Interviewer: The starting design is a 73-residue minibinder against a MerR family transcriptional regulator from Aurantimonas.

Target: MNLAIGDLSRRTGVKIPTIRYYEEIGLLPAPPRSAGNRRLYGEAHLRRLGFVRHARELGFDIEAIRELLDLAGHPTRPCAKADEIATAHLADIDRKRSEEHTS

Starting design: MSEEVRRYRRELVRLLRKLMKLEQALQESEDPEARREIRREIRETMKETKEALKRYREALEEEAEEEEEEEEQ

In silico complex, binder last:
């Protein structure tokens, strides 16, 4: 599954500027890029953004959400951001992102 | 890290994994009745998560207070 940011926004109900804000502050990991240098979002981004949306609705502040996501992805602290959340995910992505002919 | 901190951390991780599965199920479901049930379960699980996070934070604070007292140099 590869979604453009507009598709991600429609499926989650989160507006594009908010999605970009969440990326900037580390709540959403940096997505891999397509051959056309556009951000591509997968199922993991869908689930995570939905979680953030619902947590915000129930009164979780940003710092609480960050703490929860850190635990879910990588329980190491204070850690490098998106790389840690995507460690298992990065194993799969690393093979594909390197399709620009490293092997 | 104390045993209490580790225990609450494991509980939080379990709850968060459940929430991620529920979010995926919600994204895949088109049946309105199923979607309502999934959202209700998300809310209930989020409430459990909020309580578990509170206890985890309390355990961390207790651990940090003990460490500061031991670092008297």
């Amino acid at each position: 599954m590869n979604l453009a940011i507009g598709d991600l926004s429609r499926r989650t109900g989160v507006k594009i500027p908010t999605i970009r804000y969440y990326e900037e502050i580390g709540l959403l990991p940096a997505p891999p890029r397509s051959a056309g240098n556009r951000r591509l979002y997968g199922e993991a981004h869908l689930r995570r953004l939905g979680f953030v949306r619902h947590a915000r609705e129930l009164g979780f502040d940003i710092e609480a959400i960050r703490e929860l996501l850190d635990l879910a992805g990588h329980p190491t602290r204070p850690c490098a951001k998106a790389d840690e959340i995507a460690t298992a995910h990065l194993a799969d992505i690393d093979r594909k992102r390197s399709e620009e002919h490293t092997s | 890290m104390s045993e209490e901190v580790r225990r609450y951390r494991r509980e939080l991780v379990r709850l968060l994994r459940k929430l991620m599965k529920l979010e995926q199920a919600l994204q895949e479901s088109e049946d309105p009745e199923a979607r309502r049930e999934i959202r209700r379960e998300i809310r209930e699980t989020m409430k459990e998560t909020k309580e578990a996070l509170k206890r985890y934070r309390e355990a961390l604070e207790e651990e940090a207070e003990e460490e500061e007292e031991e670092e008297e140099q």

How does it sit?

Designer: Two binder helices lie against a mostly helical target surface. On the first, Arg9, Leu12 and Val13 meet target Leu71, while Leu16, Leu19, Met20 and Glu23 gather around target Phe51. On the second, Met46, Thr49, Lys50 and Leu53 cover a patch including target Leu58, Phe60 and Leu68, and Arg57 forms a salt bridge with target Glu67. All structures and outcomes here are predictions, with no measurements behind them.

Interviewer: Binder Arg9 rests against target Leu71. Does the design bind better with Arg9Ile?

Designer: No, it is predicted to be far worse. No reliable binding arrangement emerges. Isoleucine could suit a leucine neighbour, so arginine's reach or polar tip may matter.

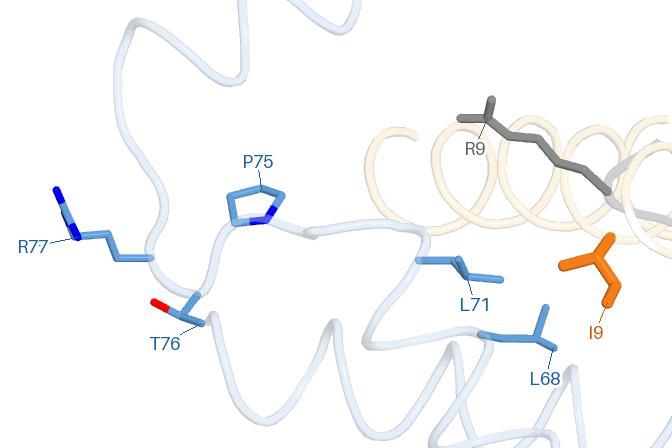
Arg9Ile, with the old side chain gray, the new one orange, and target residues including Leu71 and Arg77 blue. Dashes in these pictures mark polar contacts in a single prediction; the text follows the consensus of the predictions, so the two can differ.

Interviewer: Give me a call on Arg9Leu, at that same contact with target Leu71: keep, cut, or indifferent?

Designer: Cut; predicted binding worsens sharply. The binder's placement is again uncertain, which suggests that moving the side chain's branch point does not replace what arginine supplies.

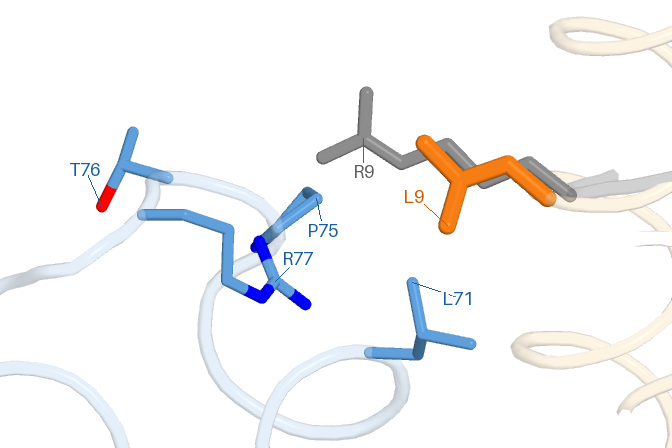
Arg9Leu, overlaid near target Leu71, Pro75 and Arg77.

Interviewer: Binder Glu23 touches target Arg47, Gly50 and Phe51 and hydrogen-bonds to His54. Should Glu23Thr count as a gain-of-binding mutant?

Designer: No, it is predicted to lose heavily, with no dependable pose. Threonine is probably too short to reach target His54, and it offers no negative charge near Arg47.

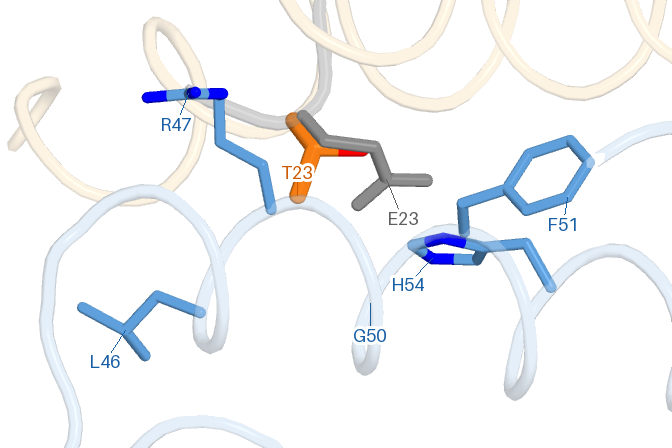
Glu23Thr, overlaid near target Arg47, Phe51 and His54.

Interviewer: Binder Lys50 hydrogen-bonds to the backbone of target Leu58 and lies against Phe60. True or false: Lys50Met would cost some binding.

Designer: True, the predicted loss is large. The mutant cannot be placed with confidence. Methionine resembles lysine's greasy stem but lacks its amino group, so the missing hydrogen bond is a plausible cause.

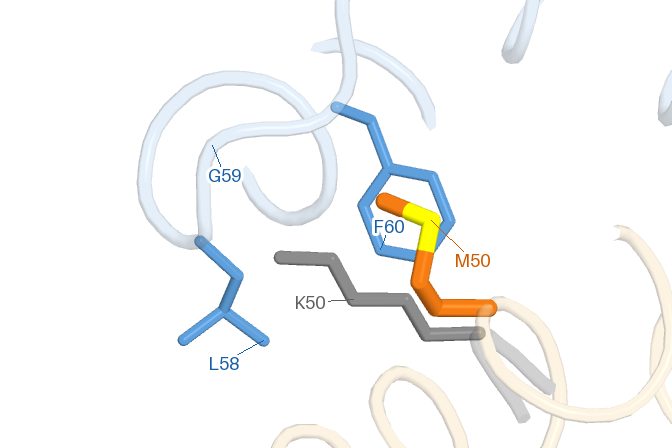
Lys50Met, overlaid near target Leu58, Gly59 and Phe60.

Interviewer: Back at the binder's contact with target Leu71, does Arg9Met give the target a stronger partner than the baseline?

Designer: No, a far weaker one is predicted, without a trustworthy pose. Even a long, flexible hydrophobic side chain fails, pointing toward a role for arginine's charge or hydrogen bonding.

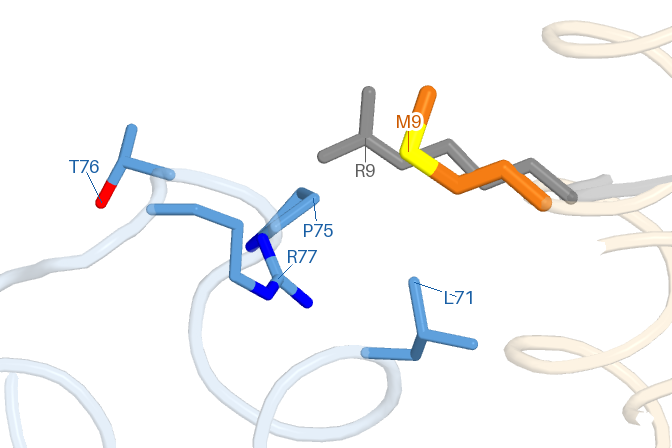
Arg9Met, overlaid near target Leu71, Pro75 and Arg77.

Interviewer: Arg17, on the binder's first helix, has no lasting target contact. Is binding better with Arg17Gln?

Designer: Yes, predicted binding improves, and this becomes the baseline. Gln17 only grazes target Pro75, but binder Arg9 gains a hydrogen bond to the backbone of target Arg77, and binder Gln24 gains one to target Arg47. The benefit may be indirect.

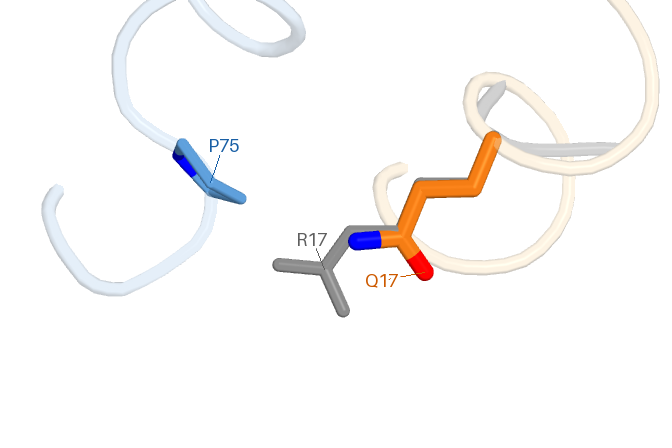
Arg17Gln, overlaid near target Pro75.

Interviewer: Binder Arg9 now touches target Leu71 and Pro78 and hydrogen-bonds to the backbones of His74 and Arg77. Keep, cut, or indifferent on Arg9Pro?

Designer: Cut; computed binding falls steeply, and no convincing pose remains. Proline cannot donate those hydrogen bonds and probably disturbs the first helix too.

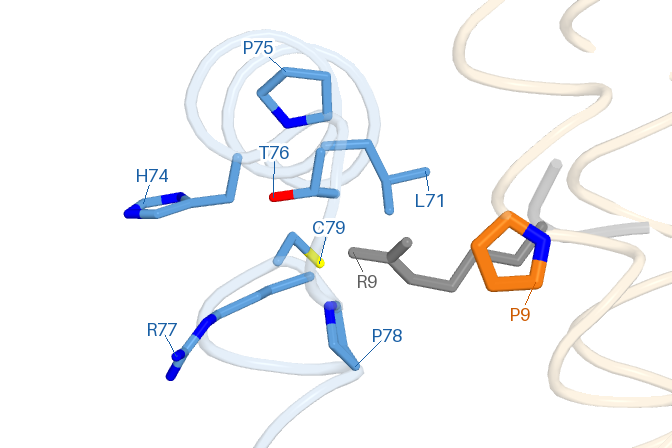
Arg9Pro, overlaid near target Leu71, His74, Arg77 and Pro78.

Interviewer: Binder Gln24 lies against target Arg47 and hydrogen-bonds to it. Is Gln24Trp a gain-of-binding mutant?

Designer: No, it loses a great deal of predicted binding. Trp24 touches target Met1, Glu43 and Arg47, but without the hydrogen bond. Binder Arg43 also loses target Leu58, and binder Met46 loses target Phe60. Accommodating the bulky ring may loosen the second helix's fit.

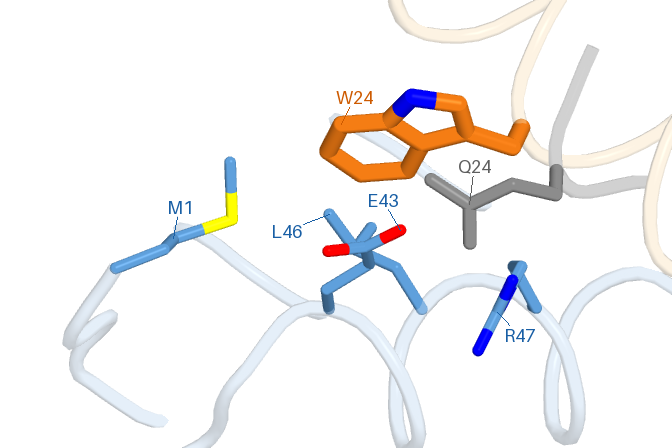
Gln24Trp with target Met1, Glu43, Leu46 and Arg47.

Interviewer: True or false: Arg9Ser, replacing the binder arginine that reaches target Leu71 and the backbone beyond, would cost binding.

Designer: True, much of the modelled binding is lost. Ser9 makes no sustained contact with the target. Polarity alone seems insufficient without arginine's length and charge.

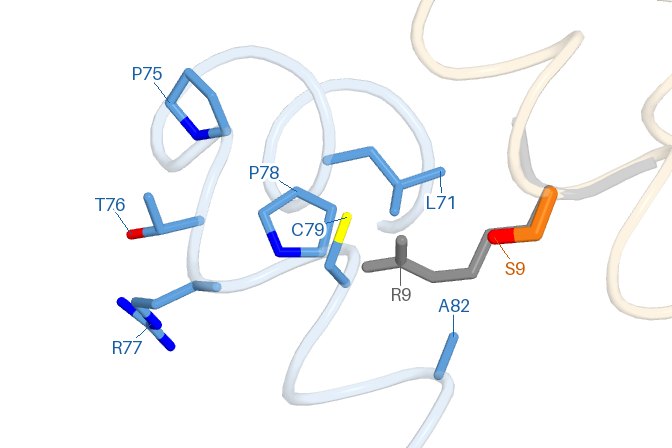
Arg9Ser with target Leu71, Arg77 and Pro78.

Interviewer: Binder Gln27, late in the first helix, touches target Leu46 and Arg47. Does Gln27Asn make a stronger partner than the baseline?

Designer: Yes, a stronger one by prediction, so it joins Arg17Gln in the baseline. Asn27 retains only target Leu46. The binder shifts, losing its Arg9 bond to target Arg77 and its Arg43 contact with target Leu58. These contacts do not explain the gain.

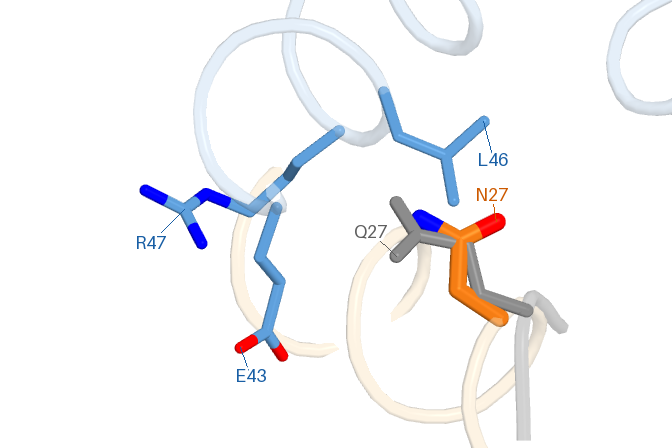
Gln27Asn with target Glu43, Leu46 and Arg47.

Interviewer: Binder Leu16 nestles among target Phe51, Leu68 and Ala72. Does Leu16Asn bind better?

Designer: No, it is predicted to bind worse. Asn16 keeps target Ala72 and hydrogen-bonds to the backbone of Leu68, but loses Phe51. The binder moves, bringing its Tyr56 against target Leu71. The new contacts apparently cannot repay the loss of leucine from a hydrophobic patch.

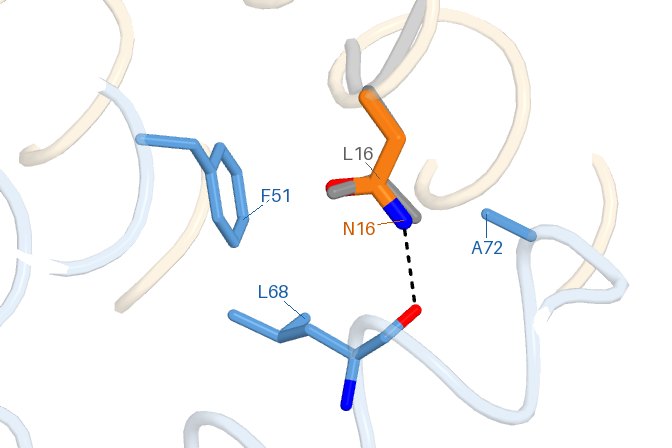
Leu16Asn, overlaid near target Phe51, Leu68 and Ala72.

Interviewer: Binder Lys50 still bonds to the backbone of target Leu58 and touches Phe60. What is your call on Lys50Met in this baseline?

Designer: Cut; predicted binding worsens. Met50 touches both target residues but makes no hydrogen bond, while a shift restores binder Arg9's bond to target Arg77. Losing in both backgrounds suggests that lysine's amino group matters.

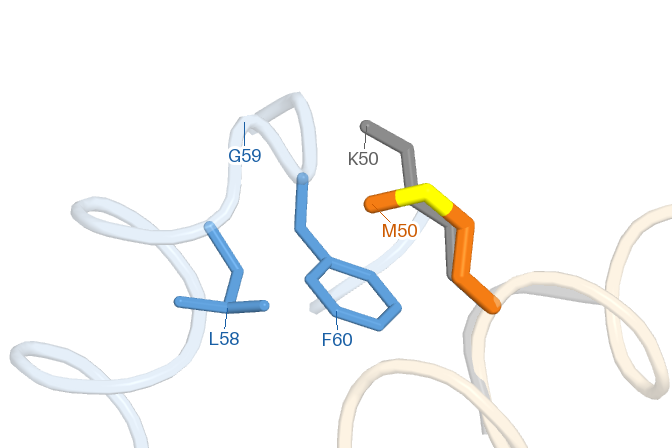
Lys50Met, superimposed beside target Leu58, Gly59 and Phe60.

Interviewer: Binder Met46 fits among target Phe51, His54, Ala55 and Leu58. Should Met46Tyr be considered a gain?

Designer: No, modelled binding drops greatly, and the pose is unresolved. A rigid tyrosine ring probably cannot fit the space that flexible methionine occupies.

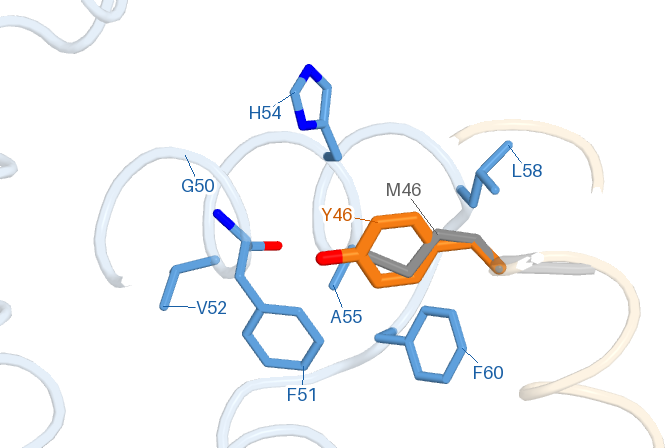
Met46Tyr, overlaid near target Phe51, His54, Ala55 and Leu58.

Interviewer: Binder Leu12 leans on target Leu71. True or false: Leu12Glu would cost binding.

Designer: True, a loss is predicted. Glu12 hardly reaches target Leu71. As the binder repositions, its Val13 picks up that contact, but its Leu16 loses target Ala72 and its Leu53 loses target Leu68. A carboxylate likely suits this greasy spot poorly.

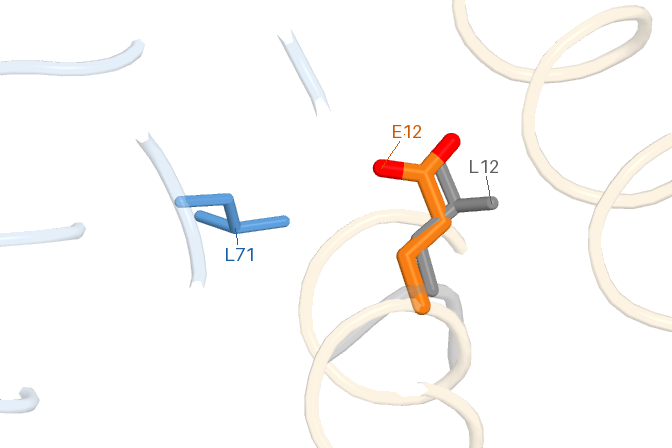
Leu12Glu, overlaid near target Leu71.

Interviewer: Binder Thr49 touches target Phe60 and Leu68. Does Thr49Ile give the target a stronger partner?

Designer: No, a much weaker one is expected. Ile49 keeps both neighbours, but the binder shifts: its Glu23 stops resting against target Phe51, and its Gln24 loses the bond to target Arg47. The extra bulk may push the first helix out of position.

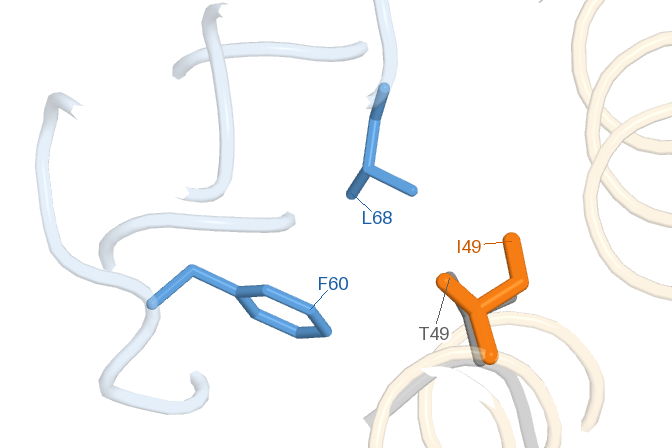
Thr49Ile, overlaid near target Phe60 and Leu68.

Interviewer: Binder Met20 lies against target Arg47 and Phe51. Is binding better with Met20Leu?

Designer: No, it is computed to be worse. Leu20 touches the same residues, so the contacts offer no explanation. Perhaps unbranched methionine follows the surface more closely.

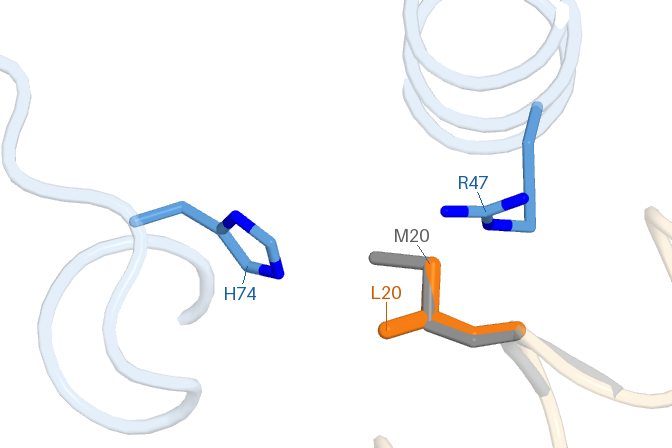
Met20Leu, overlaid with target Arg47 and His74.

Interviewer: Binder Glu23 retains its starting contacts and now hydrogen-bonds to the backbone of target Phe51 as well as to His54. Keep, cut, or indifferent on Glu23Tyr?

Designer: Cut; predicted binding is far worse, with no credible placement. Tyrosine removes the charge and probably crowds the target helix around Gly50.

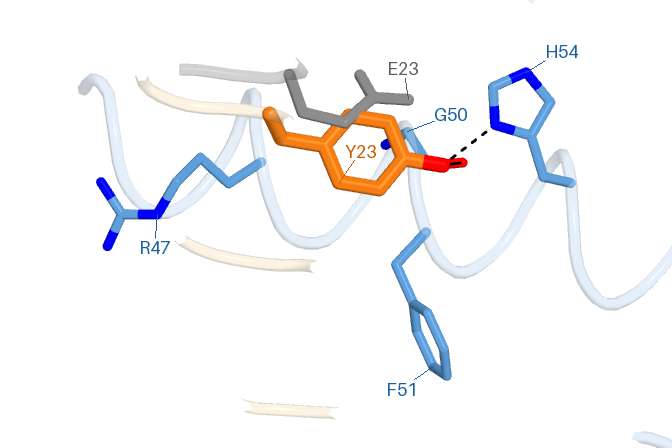
Glu23Tyr with target Arg47, Gly50, Phe51 and His54.

Interviewer: Binder Leu53 touches target Phe60, Ala64 and Leu68. Should Leu53Tyr count as a gain-of-binding mutant?

Designer: Yes, it gains predicted binding and becomes the baseline. The pose adjusts, and Tyr53 keeps those neighbours while also touching and hydrogen-bonding to target Glu67. The ring likely preserves hydrophobic packing while the hydroxyl serves the patch's polar edge.

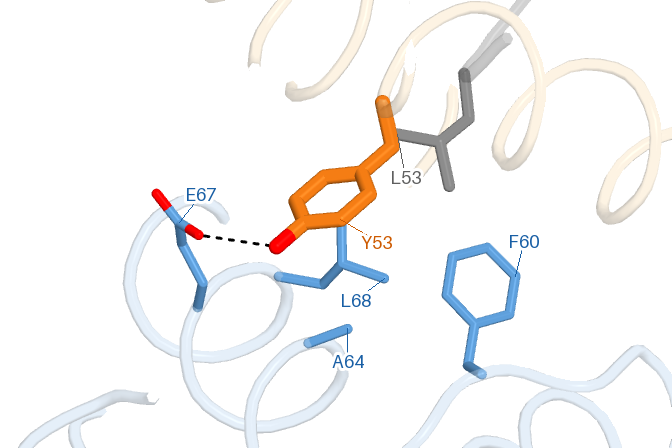
Leu53Tyr with target Phe60, Ala64, Glu67 and Leu68.

Interviewer: Binder Glu23 still bonds to target Phe51 and His54. True or false: Glu23Ala would cost binding.

Designer: True, the computed loss is large, and the binder has no well-defined pose. Alanine favors helices and should not crowd anything, so losing glutamate's polar interactions is the likeliest cause shared with the threonine and tyrosine mutants.

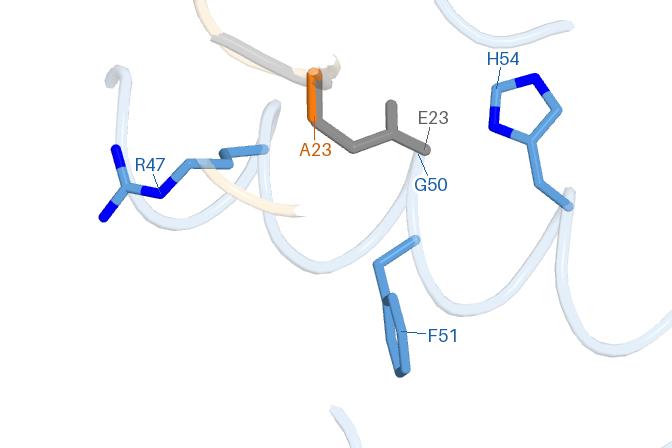
Glu23Ala, overlaid near target Arg47, Gly50, Phe51 and His54.

Interviewer: Which design comes out best overall?

Designer: The one carrying Arg17Gln+Gln27Asn+Leu53Tyr. It is predicted to bind far better than the start, and its interface is modelled with confidence.

Final design: MSEEVRRYRRELVRLLQKLMKLEQALNESEDPEARREIRREIRETMKETKEAYKRYREALEEEAEEEEEEEEQ

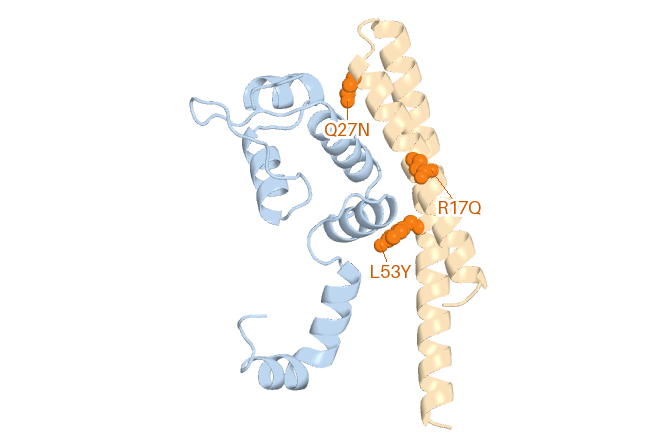
The final complex, with the target pale blue, the binder pale orange, and the side chains from Arg17Gln+Gln27Asn+Leu53Tyr as orange spheres.

Interviewer: What does this target want from a binder?

Designer: The predictions favor a closely fitted hydrophobic centre: binder Leu12 against target Leu71, binder Leu16 and the flexible Met20 and Met46 around target Phe51, and a small Thr49 beside target Leu68.

Around it, they favor polar groups with reach: binder Arg9 near target Leu71, Glu23 bonding to target His54 and the Phe51 backbone, Gln24 to target Arg47, and Lys50 to the backbone of target Leu58. Binder Tyr53 combines packing with a bond to target Glu67, which also pairs with binder Arg57. Gln17 and Asn27 are preferred on the binder too, for less clear reasons.

They argue against trading those polar groups for purely hydrophobic or much shorter side chains, putting polar residues at binder positions 12 and 16, or adding bulk at 24, 46 and 49. A new local contact can come at the expense of the fit on the other helix.